# Designing a minibinder against a fungal Myb-like domain

A surface rich in lysine and arginine poses a chemical problem. Its long, flexible side chains are comfortable in water, so a binder must repay the cost of pinning them down, whether through charge pairing, hydrogen bonds or nonpolar packing. The target here, a Myb-like domain-containing protein from leotiomyceta, offered such a surface, spread over loops and a helix. All structures and outcomes below came from a prediction model, and real binding may differ.

Target sequence: MSSGVGGAPSVVGQVGMPAPAPRPRGPKLKFTPEDDALLIDLKENKSLTWKQIADFFPGRSSGTLQVRYCTKLKAKTTQWTDETDQKLRTALQDYENEKWRYVSNKVGPGFTPQACRERAAQLSGELPEEVGAEEGL

Starting binder, a helical protein of 86 residues: NEDYENVYENMELLIPTLREAIEKLDEDAMENTIYAISVYSGNYEISKRDLYRLRRLLRRLKRKIDPDDEDYMKLYRELRQIIREN

The predicted pose of the binder on its target:
Amino acid sequence: MSSGVGGAPSVVGQVGMPAPAPRPRGPKLKFTPEDDALLIDLKENKSLTWKQIADFFPGRSSGTLQVRYCTKLKAKTTQWTDETDQKLRTALQDYENEKWRYVSNKVGPGFTPQACRERAAQLSGELPEEVGAEEGL
Amino acid sequence: NEDYENVYENMELLIPTLREAIEKLDEDAMENTIYAISVYSGNYEISKRDLYRLRRLLRRLKRKIDPDDEDYMKLYRELRQIIREN
Repeated sequence: MSSGVGGAPSVVGQVGMPAPAPRPRGPKLKFTPEDDALLIDLKENKSLTWKQIADFFPGRSSGTLQVRYCTKLKAKTTQWTDETDQKLRTALQDYENEKWRYVSNKVGPGFTPQACRERAAQLSGELPEEVGAEEGL
Repeated sequence: NEDYENVYENMELLIPTLREAIEKLDEDAMENTIYAISVYSGNYEISKRDLYRLRRLLRRLKRKIDPDDEDYMKLYRELRQIIREN
């Protein structure tokens, strides 16, 4: 039948466009794999604006759809630079420090995070020439 | 309406989106948006005005969720942690 011409009005129902998502049911709103596939198709293959895309998702706003696409669905192209390499190293070190504080608390008083880290590396063989330098003793 | 807009840099998008997600108890939208706010906070200082807005949203979320609902409580604690670190 007729197609959308001359502007950016709603494109729902136009030839070549997918059907809108069903309105979500239940007390917790969830994106289904079908919702995600629709969102990807509308953005990547149909090049619609977020306002146009919202017309295909009753009960969801353009902001919610944009944030989900950008945070969860958009394919990421990894570009490692010296800056992002340094952020990764710092983040890994921060996580490792927090991990060993947690482990130290579980092992008990008198076992510092550093001691736990070193002993764990020895037991696993990650430290060279220590007790754990090879798989097992 | 260009698509290049980076949500991780746009608190004026993220705060209203989080408000709506909390109002509707939209768990997926809360999760996605809180994640984007955490990324923002790792790259940018959150302004005092925006921290105030986030604190108000945190209190509203706590009032609306069932404390026995672990999914919502996890999201509450994540948002609280972002606010505490800033």

At the start, the binder's first three helices lay against the target helix bearing Q66, V67, R68 and T71. Binder residues D26, E27, D69 and D71 formed salt bridges with the target's loop residues R60, K30 and K28. Each mutant was made from, and compared with, the working design, meaning the best one so far. Substitutions always refer to the binder.

## 1. V7I and N32D

V7, in the binder's first helix, packed against target Q66 and C70, while N32, in the third, hydrogen-bonded to target R68. The mutant ranked better and became the working design.

I7 reached target V67 as well, and D32 formed salt bridges with target R68 and K72. Binder E31 also paired with K72. Either the extra nonpolar bulk or the added charge could have helped.

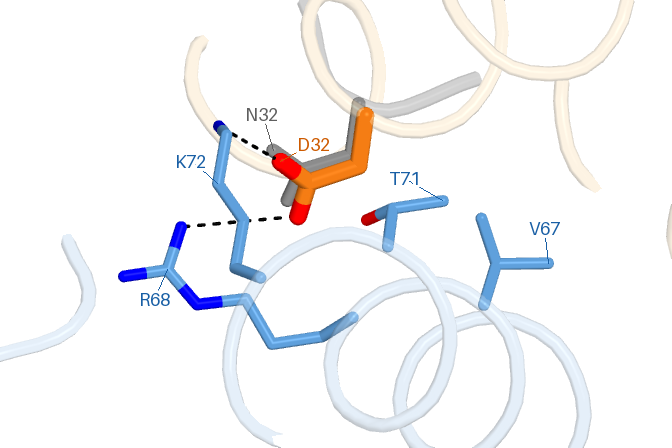
N32D beside target V67, R68, T71 and K72, with the old side chain in gray, the new one in orange and target residues in blue. Here and below, any dashes link polar atoms that lie close in one sampled model; only those that persist from model to model count as bonds in the text.

## 2. E85R

E85, in the fifth helix, had no steady contact with the target. Predicted affinity was higher with arginine, and the substitution was kept.

R85 made no steady contact either, so the contacts did not explain the gain.

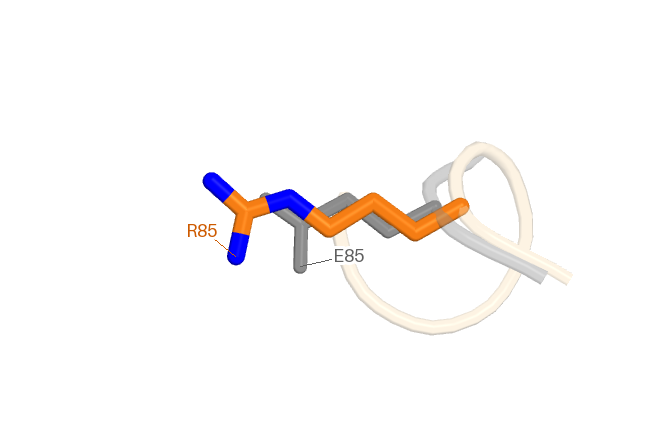
E85R, with no target residue close enough to be drawn.

## 3. L14A, D28G and E31A

L14, in the second helix, grazed target V67. In the third, D28 packed against target K30 and F31 and hydrogen-bonded to the F31 backbone, while E31 paired with target K72. The mutant ranked far worse and was dropped.

Neither alanine held a contact, and G28 only brushed target L29 and F31. Losing the D28 side chain was a plausible cause, though not separable from the other losses.

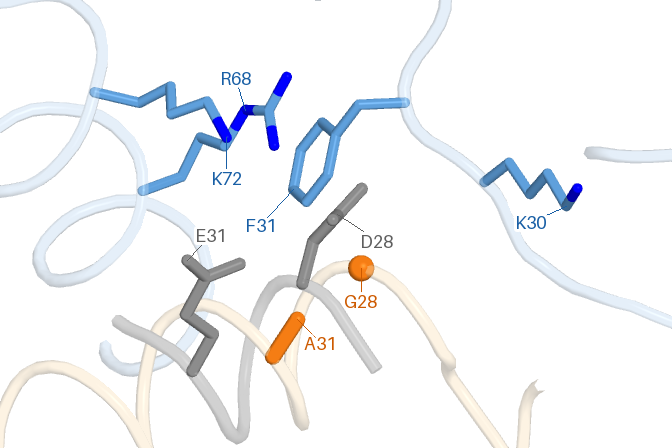
D28G and E31A near target K30, F31, R68 and K72.

## 4. E20G, K24L and D32K

In the second helix, E20 hydrogen-bonded to target S61, and K24 to the backbone of target G59 while resting on L29. D32 paired with target R68 and K72. These substitutions were predicted to weaken binding greatly and were discarded.

The model could not place the binder confidently. Lysine at 32 may have been repelled by its basic neighbours, and the other substitutions removed hydrogen-bonding groups.

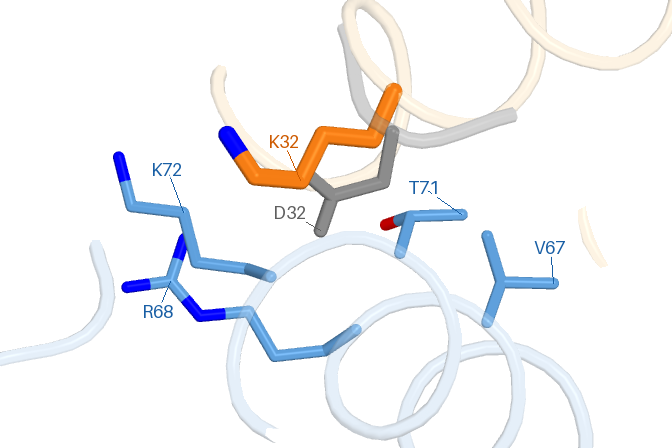
D32K with target V67, R68, T71 and K72.

## 5. D28G, A36L and D71A

D28 sat against target K30 and F31, A36 in the third helix barely reached target T71, and D71 in the fifth paired with target K28. Predicted affinity was much lower, so the working design stood.

No reliable pose emerged. Removing acids from beside the basic loop may have been costly, as may crowding from leucine.

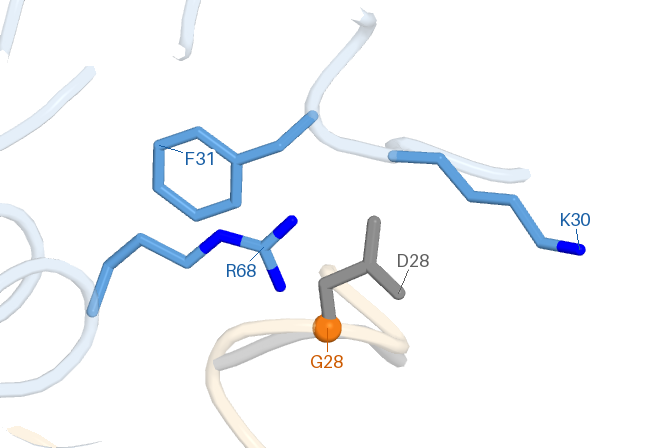
D28G with target K30, F31 and R68.

## 6. I7V, D32Q and Y72Q

I7 touched target Q66, V67 and C70, D32 paired with target R68 and K72, and Y72, in the fifth helix, lay against target K28. This combination ranked far worse and was set aside.

V7 lost V67, Q32 kept its packing on R68 but no salt bridge, and Q72 left K28. The starting design had also had valine at 7 and a neutral amide at 32, so glutamine's greater length or the missing ring at 72 may have mattered too.

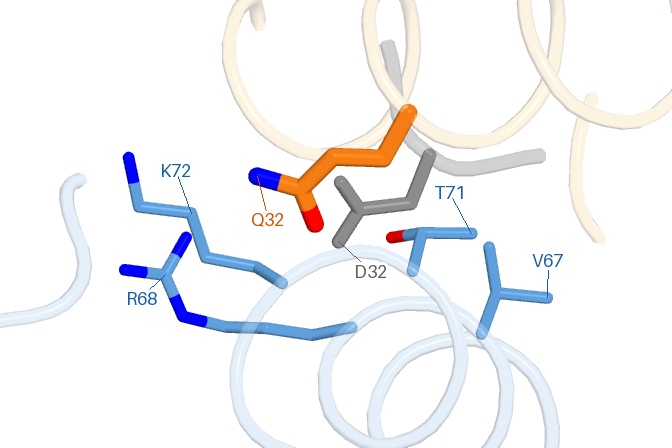
D32Q beside target V67, R68, T71 and K72.

## 7. E20H

E20 hydrogen-bonded to S61 in a target loop. Histidine was predicted to weaken binding and was not kept.

H20 merely packed against S61, and binder K24 lost its bond to the G59 backbone. With target R60 nearby, a carboxylate probably suited this spot better than a largely neutral ring.

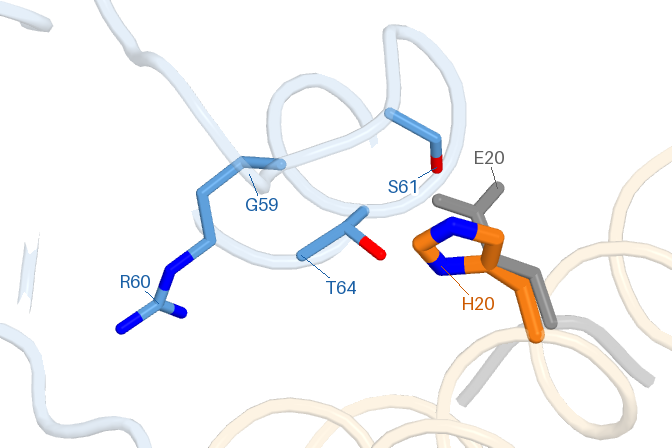
E20H near target G59, R60, S61 and T64.

## 8. D3E, D28W and D69W

D3, in the first helix, had no steady partner. D28 bonded to the backbone of target F31, and D69, in a binder loop, paired with target K28. Predicted affinity was far lower, and the mutant was abandoned.

E3 skimmed target K43 and W50, and W69 held no contact. W28 packed against target K30, F31 and R68 without the backbone hydrogen bond. Bulk apparently could not replace the lost polar interactions.

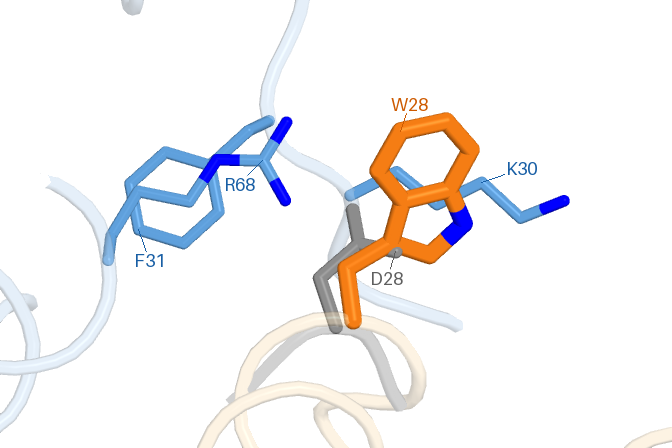
D28W against target K30, F31 and R68.

## 9. E31K, D69S and D71Y

E31 formed a salt bridge with target K72, as D69 and D71 did with target K28. The mutant ranked far below the working design, which was retained.

None of the new residues made steady contact. Stripping three acids and adding a lysine probably spoiled the charge match with this basic surface.

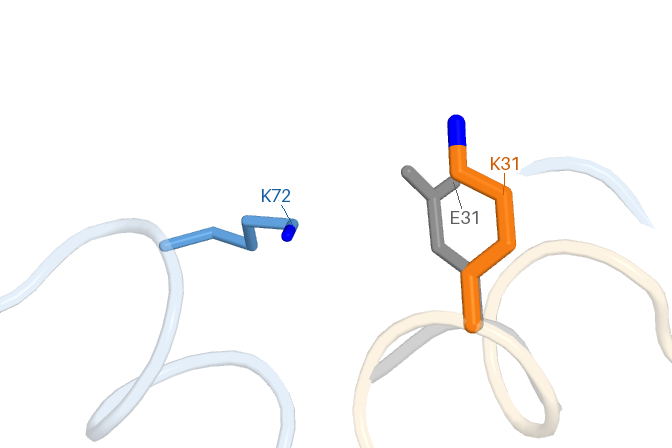
E31K and target K72.

## 10. T17Q

T17, in the second helix, packed against target T64. Glutamine was predicted to weaken binding sharply and was rejected.

Yet Q17 hydrogen-bonded to target S61 and T64 and packed against G63. The contacts did not explain the loss. Perhaps a long polar side chain was costly to confine where a compact one had fitted.

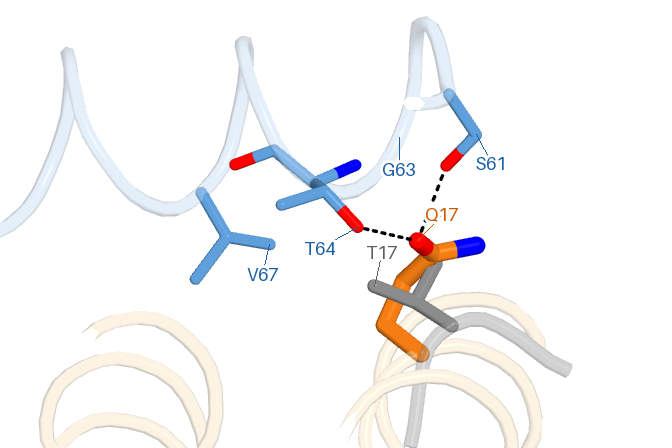
T17Q among target S61, G63, T64 and V67.

## 11. E27Q, D32F and Y35H

Along the third helix, E27 paired with target K30, D32 with target R68 and K72, and Y35 rested on target T71. This mutant ranked much worse and went no further.

F32 packed against target F31, V67, R68 and K72, but Q27 only grazed K28, H35 lost T71, and binder E31 let go of K72. The new nonpolar packing seemingly failed to offset these combined losses.

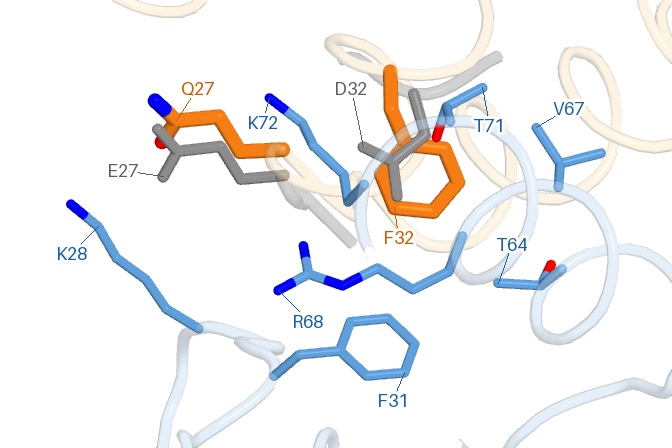
D32F and E27Q with target K28, F31, V67, R68 and K72.

## 12. L14V, E20R and Y35D

L14 lightly touched target V67, E20 bonded to target S61, and Y35 lay on target T71. Predicted affinity was much lower, leaving the working design unchanged.

V14 lost contact, and R20 barely reached S61. D35 gained a salt bridge with target K72, but both it and binder Y8 no longer packed on T71. Uncovering T71 or bringing positive charge near target R60 could have outweighed that gain.

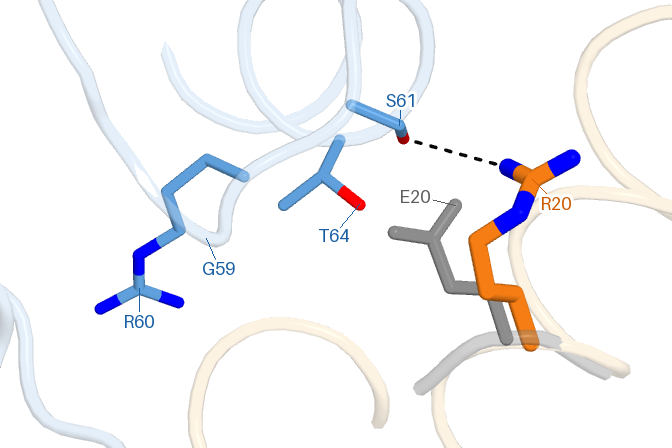
E20R near target G59, R60, S61 and T64.

## 13. E20K and L25W

E20 bonded to target S61, and L25, in a binder loop, brushed target L29. The pair ranked worse and was dropped.

W25 made a backbone-to-backbone hydrogen bond with L29, but K20 scarcely touched S61, and binder K24 again lost target G59. Charge reversal at 20 was a likely cause, although tryptophan's effect was not isolated.

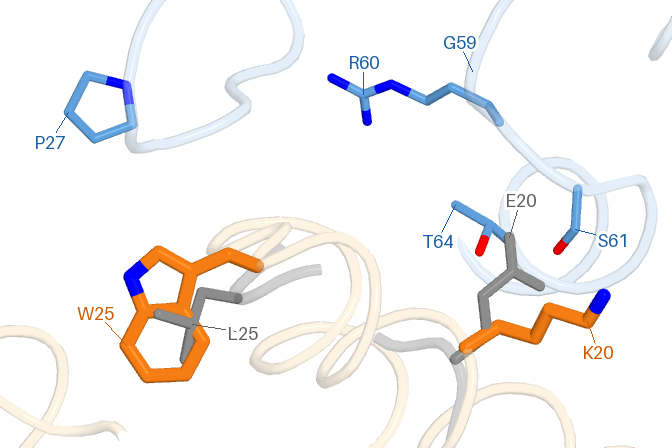
E20K and L25W near target P27, G59, R60, S61 and T64.

## 14. E27Y, E31D and Y72F

E27 and E31 paired with target K30 and K72 respectively, and Y72 packed against target K28. Together, the substitutions were predicted to strengthen binding, and all were carried forward.

Y27 traded the salt bridge for packing against K28 and K30, and the binder backbone at 25 and 27 hydrogen-bonded to that of target L29. D31 and F72 preserved the earlier contacts. Aromatic rings can lie along a lysine's methylene groups, which may have helped seat this target loop.

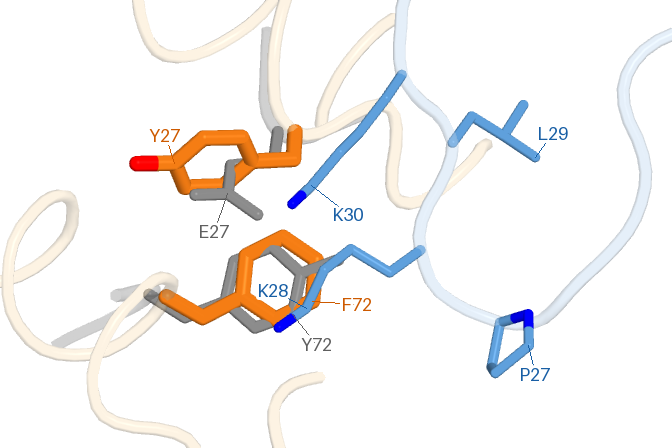
E27Y and Y72F beside target P27, K28, L29 and K30.

## 15. E5L, Y8I and D69Q

In the first helix, E5 just reached target Q66 and Y8 packed on target T71. D69 paired with target K28. The mutant ranked far worse and was discarded.

Its placement was too uncertain to show contacts. Loss of the ring at 8 or of the charge at 69 could have been responsible.

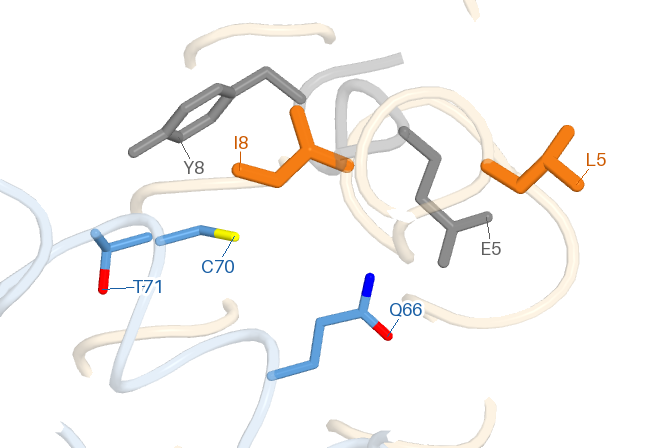
Y8I and E5L with target Q66, C70 and T71.

## 16. E20D, L25K and D32N

E20 bonded to target S61, L25 met target L29 through its backbone, and D32 paired with target R68 and K72. Predicted affinity was higher, and this mutant became the working design.

D20 kept its charge while only brushing target S61 and T64, and K25 kept the backbone bond. N32 hydrogen-bonded to R68, which now formed a salt bridge with binder D28. Binder A29 packed on T64, while D31 lost K72. D28 may have taken over the charge pairing, making an acid at 32 dispensable.

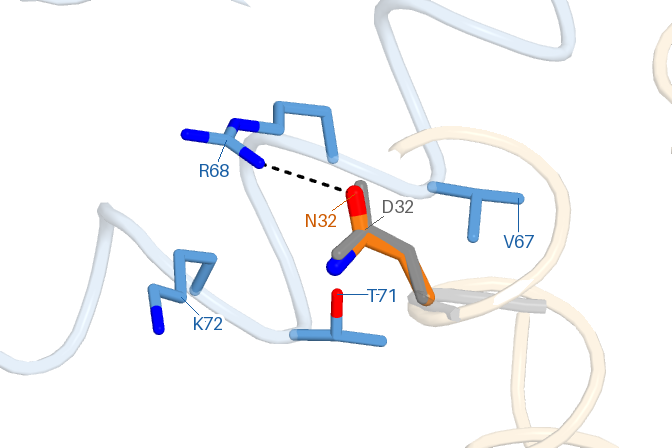
D32N beside target V67, R68, T71 and K72.

## What the predictions favor

Mutant 16 was the best overall, ranking far better than the start, with a confidently predicted interface. It carried V7I, E20D, L25K, E27Y, E31D, Y72F and E85R, with position 32 back at asparagine.

Final binder: NEDYENIYENMELLIPTLRDAIEKKDYDAMDNTIYAISVYSGNYEISKRDLYRLRRLLRRLKRKIDPDDEDFMKLYRELRQIIRRN

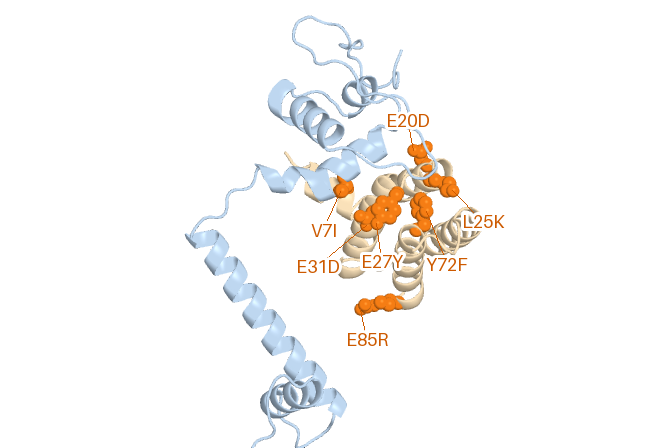
The final complex, with the target pale blue, the binder pale orange and side chains that differ from the start as orange spheres.

At the target's loops, the predictions favor acids and aromatic rings together. Binder D26 paired with target R60, and D69 and D71 with K28, while Y27 and F72 lay along the loop's lysines. Binder D28 linked the target's F31 backbone to R68, and backbone hydrogen bonds held L29.

Against the target helix, they favor nonpolar packing from binder I7 on Q66 and C70, and from Y8 and Y35 on T71. They also favor compact threonine at 17, an acid at 20, and aspartate or asparagine at 32.

Single substitutions argue against glutamine at 17 and histidine at 20. Combined substitutions suggest, less firmly, avoiding positive charge at 20, 31 or 32, loss of the aspartates at 28, 69 or 71, and loss of the rings at 8, 35 or 72. Extra contacts alone did not guarantee higher predicted affinity.